Side-chain choices for a nanobody against an anti-sigma factor antagonist

The target, an anti-sigma factor antagonist from Phycisphaerae: MEVKEEQLNGHPVIAPQGDVDLGNSKDLQYHLRQSLNKKPKQLVVDLGGVPYMDSSGVATLVEAMQVSRRSGVSLVLCAMTPRVKSIFEIARLDKVFRIVDSRDQITNA

The starting nanobody: QLQLVESGGGLVQAGGSMRLSCAASGFVPLLFRGWHRQAPGKQRELVAKIIRDYTDYDDSVKGRFTISRDNTKNTVYLQMNSLKVEDTAVYYCAALSVRRGVYTRYWGQGTQVTVSS

Co-folded model of the target and the binder:
């Protein structure tokens, strides 16, 4: 799967492209793990390029959240499509993650 | 195709403990597994869910119930401590799979838990 790696005000941004499913969620996990291992102050995951995510994709993000909490990294998800956001709401994860509508809403705090 | 088979349940005195088990036969990638309960005359409500190592609980059971899993047995457990009469309900094992925008919910047969005073 294509994963764009970018910077936003000095913070790393991971932006997967395309659907996230069982066949490629390990690729996303690899990119997240590599970025988290650098222990940035904040890691942004931009989901604007993800039209759909299945159970494996969501579980990968939950694992990243748990790693971020143990490592002191602020994990922020942004730009969720309505289908992806609905999955998080059904799983009651929408209040567990820090979620914003777009990168423009992410502050340096 | 997934089948959920519950075990445990029965009668217990208030203040007692009970452990429910839910074994899954078959394999479908799951978002979460969990437990719901339905008391007489009430709607079925979520009690606890687990996503890999992440757990979440209804406020009424926090501190008393613990959900856990054993991946080698493909089984999810609900340890219920400090049981109250209001915990009396039919408990259902549940699972959710999300694939290509389709939500599929799986339910066990239900097991009665009765807490006597």
């Amino acid at each position: 799967m294509e994963v764009k790696e970018e910077q936003l005000n000095g913070h790393p941004v991971i932006a997967p492209q395309g659907d996230v499913d069982l066949g490629n969620s390990k690729d996303l996990q690899y990119h997240l793990r590599q970025s988290l291992n650098k222990k940035p102050k904040q890691l942004v995951v931009d989901l604007g390029g993800v039209p759909y995510m299945d159970s494996s994709g969501v579980a990968t993000l939950v694992e990243a959240m748990q790693v971020s909490r143990r490592s002191g990294v602020s994990l922020v998800l942004c730009a969720m499509t309505p289908r992806v956001k609905s999955i998080f709401e059904i799983a009651r994860l929408d209040k567990v993650f820090r979620i914003v509508d777009s990168r423009d809403q992410i502050t340096n705090a | 195709q997934l089948q959920l088979v519950e075990s445990g349940g029965g009668l217990v005195q208030a203040g007692g403990s009970m452990r429910l088990s839910c074994a899954a036969s078959g394999f479908v990638p799951l978002l979460f597994r969990g437990w719901h309960r339905q008391a007489p005359g009430k709607q079925r409500e979520l009690v606890a869910k687990i996503i890999r190592d992440y757990t979440d609980y209804d406020d009424s059971v926090k501190g008393r119930f613990t959900i856990s899993r054993d991946n080698t047995k493909n089984t999810v457990y609900l340890q219920m401590n400090s049981l109250k009469v209001e915990d009396t309900a039919v408990y259902y094992c549940a699972a959710l799979s999300v694939r290509r925008g389709v939500y599929t919910r799986y339910w066990g047969q239900g097991t009665q838990v009765t807490v006597s005073s």

The site is largely helical. One target stretch presents S55, V58, A59, V62, E63, M65 and Q66, and another presents I87, I90 and A91. Loops add Y52, M53, D54, R92, L93 and V96. Numbering is sequential along each chain and follows no antibody scheme.

All structures and outcomes here come from comparing computer predictions, and none is measured. Each variant makes substitutions in the working design, the best binder so far, and is judged against it.

Binder Y103, in CDR3, rests against target I87 and I90. Is Y103R positive, negative or null for affinity? Negative, the prediction says. No reliable pose emerges, but a charged arginine plausibly suits these isoleucines less well than an aromatic ring does.

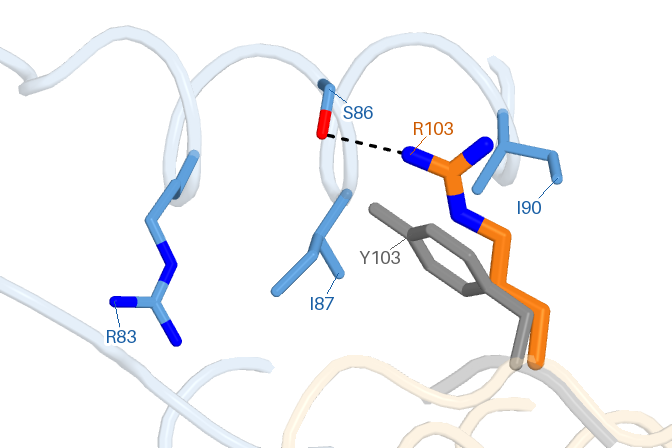
Y103R near target I87 and I90, with the old side chain gray, the new one orange and target residues blue. Dashes in these pictures mark polar contacts in a single prediction; the text follows the consensus of the predictions, so the two can differ.

In CDR2, R52 touches target A59 and forms a salt bridge with E63. In CDR3, V98 touches target I87 and hydrogen-bonds through its backbone to S55. What happens to affinity with R52L+V98A? Predicted affinity falls. The pose is uncertain, and either the lost charge or the smaller side chain at 98 could be responsible.

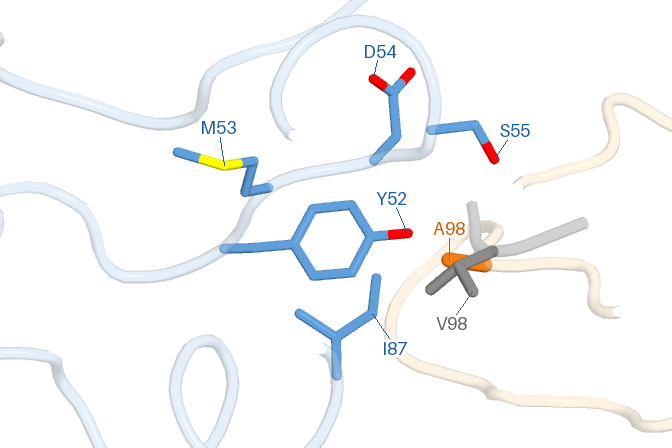
V98A near target S55 and I87.

CDR2's I51 sits against target A59, V62 and L93, while CDR3's G101 grazes target Y52. How would I51D+G101V fare? Far worse than the working design, by prediction. The binder cannot be placed confidently. Putting a carboxylate among nonpolar residues is a likely cost, though G101V may contribute.

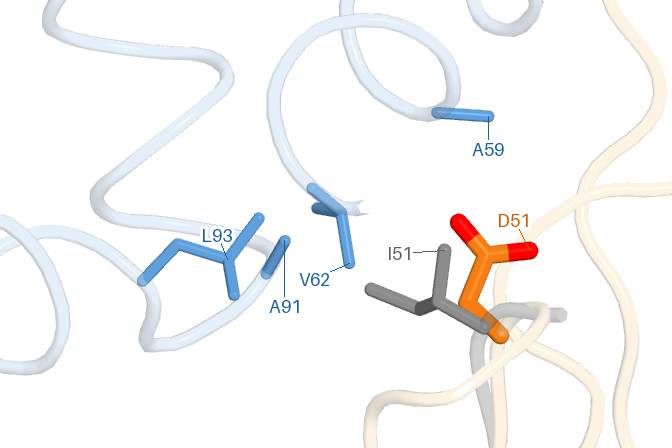
I51D, overlaid on the earlier design's pose, near target A59, V62 and L93.

CDR1's L31 contacts target S55, V58 and A91 and, like binder V98, bonds to S55 through its backbone. Does L31V+V98N outperform the working design? No, it is predicted to underperform. There is no dependable pose, but shortening one nonpolar side chain and making another polar may loosen the fit.

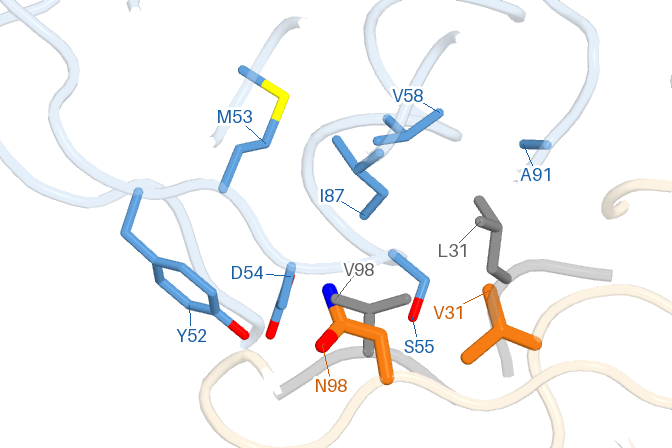
L31V+V98N near target S55, V58, I87 and A91.

In CDR2, Y54 lies on target V62, M65 and V96, while D56 has no consistent partner. Is Y54L+D56L a stronger binder or a weaker one? A weaker one, as modelled. Its placement is unresolved, so lost aromatic surface is only a possible cause.

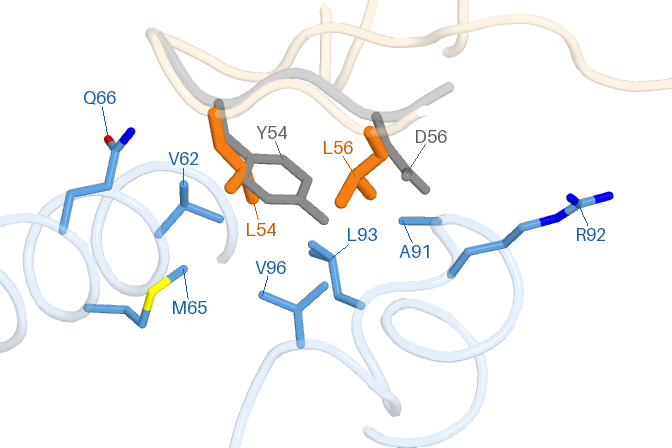
Y54L+D56L near target V62, M65 and V96.

What is the verdict on Y54W, which replaces that same tyrosine on target V62, M65 and V96? Favorable: much stronger predicted binding, and this becomes the working design. Tryptophan keeps those contacts and adds target Q66 and L93, probably because its larger ring system covers the mostly nonpolar patch more fully. Elsewhere, binder R105 gains a hydrogen bond to the backbone of target I90.

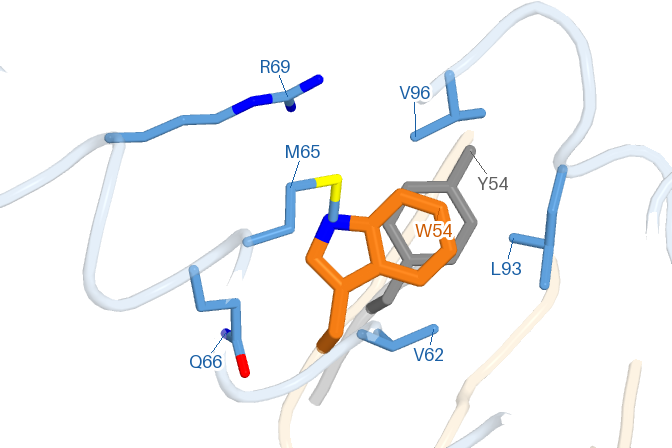
Y54W near target V62, M65, Q66, L93 and V96.

Binder V98 now touches target D54 as well as I87 and still bonds to S55. Is V98N positive, negative or null? Strongly negative in the prediction. Asparagine instead meets target Y52 and bonds to the M53 backbone, while binder L31 loses its bond to S55. The amide seems to favor other partners, disturbing the neighboring contacts.

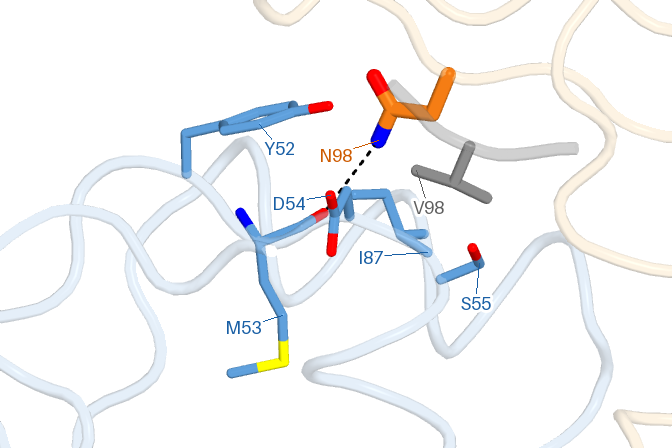
V98N near target Y52, M53 and S55.

Binder R52 engages target A59, E63 and the S56 backbone, and V98 holds target D54, S55 and I87. What does R52S+V98I do to affinity? Computed affinity falls sharply. Isoleucine preserves valine's contacts, but serine finds no steady partner, and binder L31 and I51 both leave target A59. Losing the salt bridge is a plausible cause, although the substitutions are not separated.

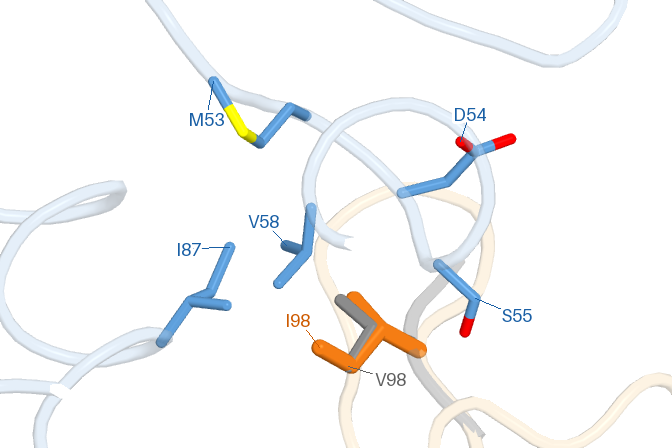
V98I near target D54, S55 and I87.

CDR2's D53 only brushes target Q66, and binder Y103 rests on target I90. How would D53S+Y103P fare? Better, by prediction, and both substitutions carry forward. Serine hydrogen-bonds to Q66, while proline reaches target I87 as well as I90 and may stiffen CDR3. Either could supply the gain.

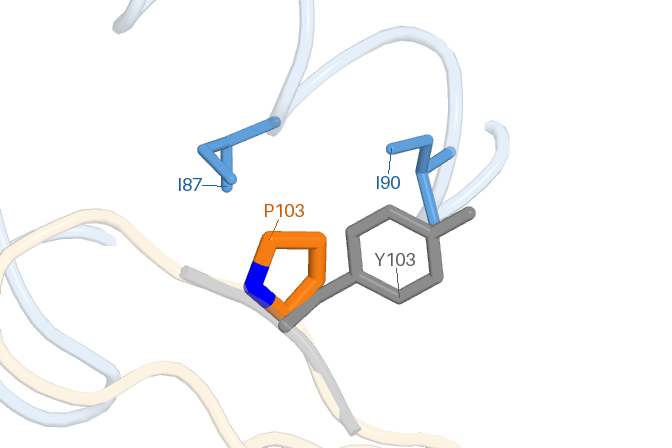
Y103P near target I87 and I90.

Binder G101 skims target Y52, M53, R83 and I87, close to where V98 bonds to target S55. Does V98T+G101E outperform the working design? No, it is expected to bind less well. Glutamate forms a salt bridge with R83, but binder positions 98 and 31 lose their bonds to S55. The new charge pair apparently cannot compensate.

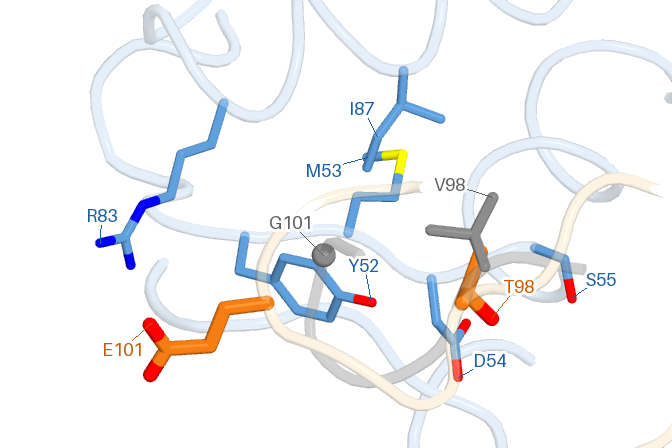
V98T+G101E near target Y52, S55 and R83.

In CDR3, V98 bonds to target S55, and R105 to the backbone of target I90. Is V98Y+R105V stronger or weaker? Much weaker, as modelled. Tyrosine retains the S55 bonds and the contact with target I87 but leaves D54, and V105 has no lasting contact. Both the added bulk and the missing arginine bond may matter.

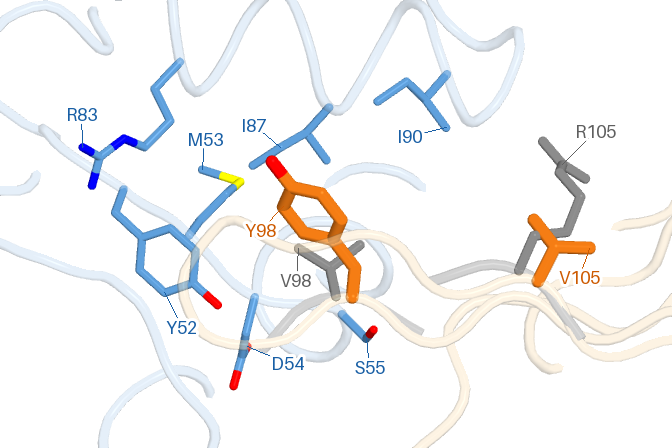
V98Y+R105V near target S55, I87 and I90.

CDR3's L96 lies against target I90 and A91, and V98 against target D54 and I87. What is the verdict on L96W+V98N? Unfavorable: much weaker predicted binding. Tryptophan keeps only I90, asparagine leaves I87 and bonds to target Y52, and binder L31 loses several contacts. V98N is costly alone, so the tryptophan's share is unclear.

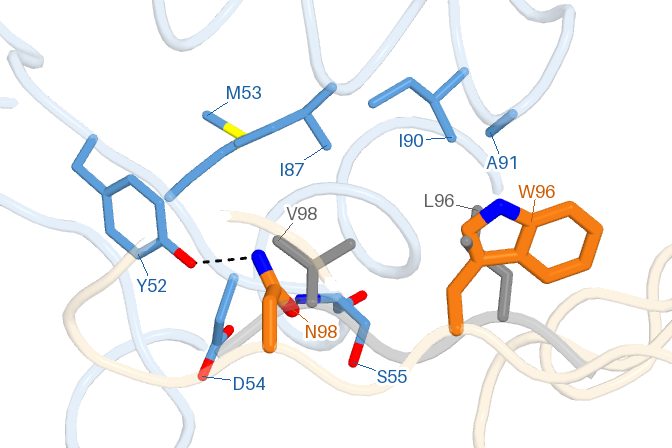
L96W+V98N near target Y52, S55, I90 and A91.

Binder W54 spans target V62, M65, Q66, L93 and V96. Is W54L positive, negative or null? Negative for predicted affinity. Leucine reaches only V62 and M65, and binder K49 loses its bond to the backbone of target R92 while lying near that residue's like charge. The patch appears to reward a broad ring over hydrophobicity alone.

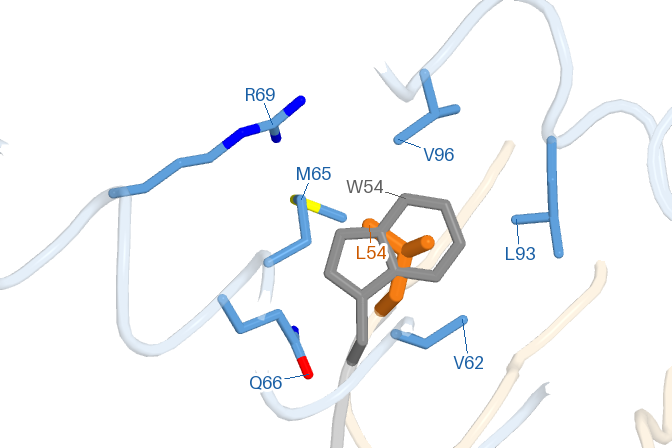
W54L near target V62, M65, L93 and V96.

Binder I51 occupies the target's A59, V62 and L93 patch, and V98 adjoins target D54, S55 and I87. What happens with I51E+V98W? Predicted affinity drops steeply. No trustworthy pose shows why, but an acid again faces nonpolar residues, and tryptophan may crowd its site.

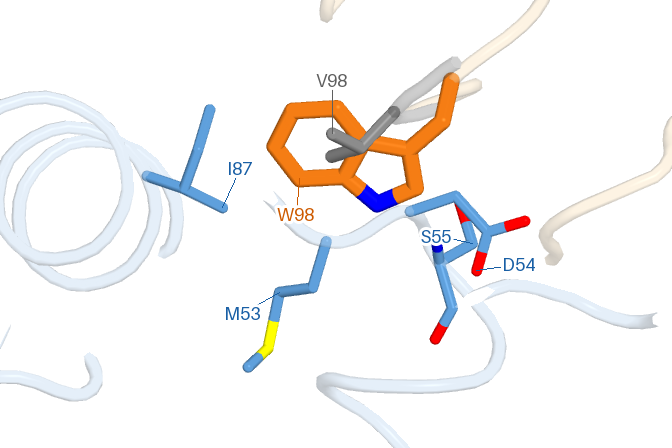
V98W, overlaid on the earlier design's pose, near target D54, S55 and I87.

Binder G101 makes only glancing contact with target Y52, M53, R83 and I87. How would G101L fare? Worse, by prediction. Leucine settles against all of these and target V84, while binder R100 leaves Y52. The contacts do not readily explain the decline; perhaps the loop needs glycine's flexibility.

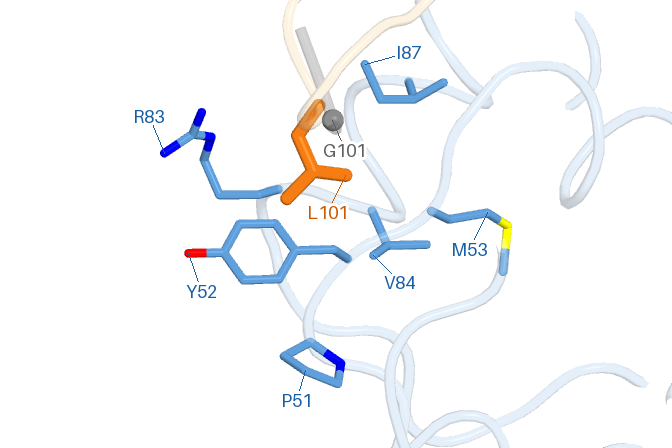
G101L near target Y52, M53, R83, V84 and I87.

CDR1's F32 touches target A91, and binder S53 bonds to target Q66. Does F32L+S53T outperform the working design? Yes, in the prediction, and it becomes the new working design. Both contacts persist, and binder R100 leaves target Y52, so the contacts offer no clear reason for the gain.

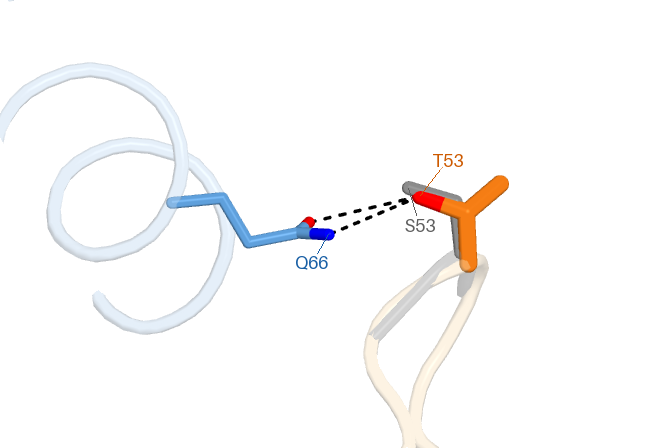
S53T beside target Q66.

Binder T53 now supplies the hydrogen bond to target Q66. Is T53D stronger or weaker? Neither: predicted binding is about the same, and threonine stays. Aspartate scarcely reaches Q66, while binder R100 returns to target Y52. The bond seems dispensable, which hints that Y103P and F32L matter more than their partners in the earlier pairs.

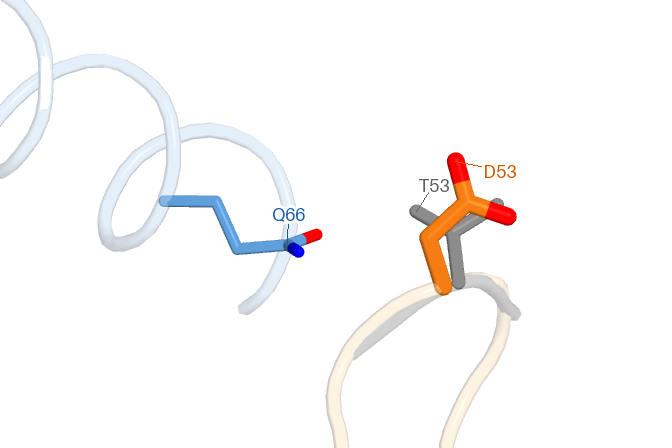
T53D beside target Q66.

Binder V98 still contacts target D54 and I87 and pairs backbones with S55. What is the verdict on V98T alone? Unfavorable: weaker computed binding. Threonine keeps I87 and bonds to target Y52 and S55, but the backbone pairing disappears. Since threonine resembles valine in shape, its hydroxyl probably redirects the loop.

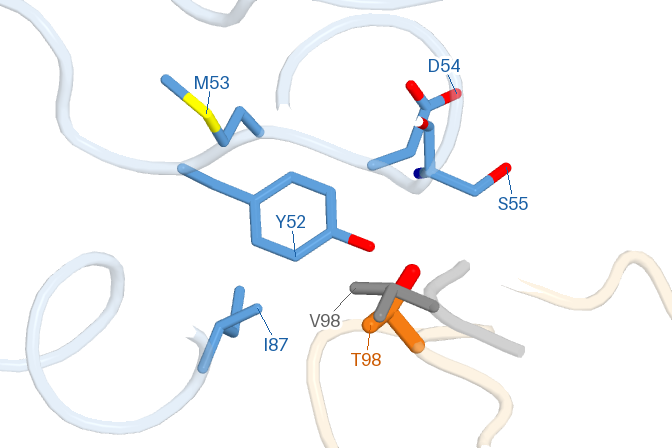
V98T near target Y52, S55 and I87.

The best design overall carries F32L+D53T+Y54W+Y103P and is predicted to bind far better than the start: QLQLVESGGGLVQAGGSMRLSCAASGFVPLLLRGWHRQAPGKQRELVAKIIRTWTDYDDSVKGRFTISRDNTKNTVYLQMNSLKVEDTAVYYCAALSVRRGVPTRYWGQGTQVTVSS

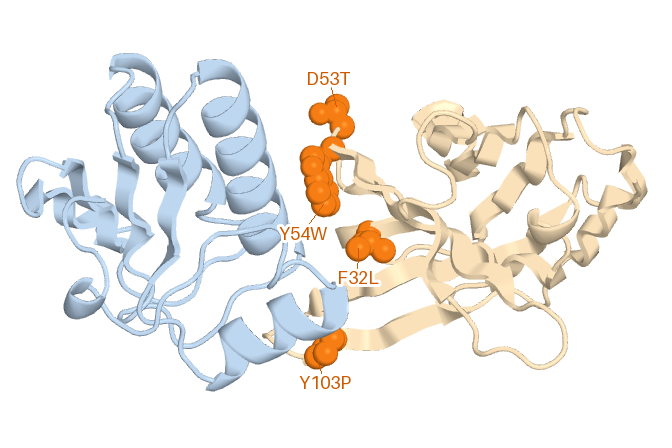
The final complex, with the target pale blue, the binder pale orange and side chains that differ from the start as orange spheres.

The predictions favor a binder that covers this target's nonpolar patches while keeping its backbone hydrogen bonds. The clearest preferences are tryptophan at binder position 54, spread over target V62, M65, L93 and V96, and compact, nonpolar valine at 98, with its backbone paired to target S55. Glycine is preferred at binder position 101, while 53 accepts threonine or aspartate.

Paired substitutions give less direct support to aliphatic residues at binder positions 31, 32, 51 and 96, proline at 103, and arginines at 52 and 105, which reach target E63 and the I90 backbone. The predictions disfavor asparagine or threonine at binder position 98, leucine at 54 or 101, arginine at 103 and, probably, acids at 51.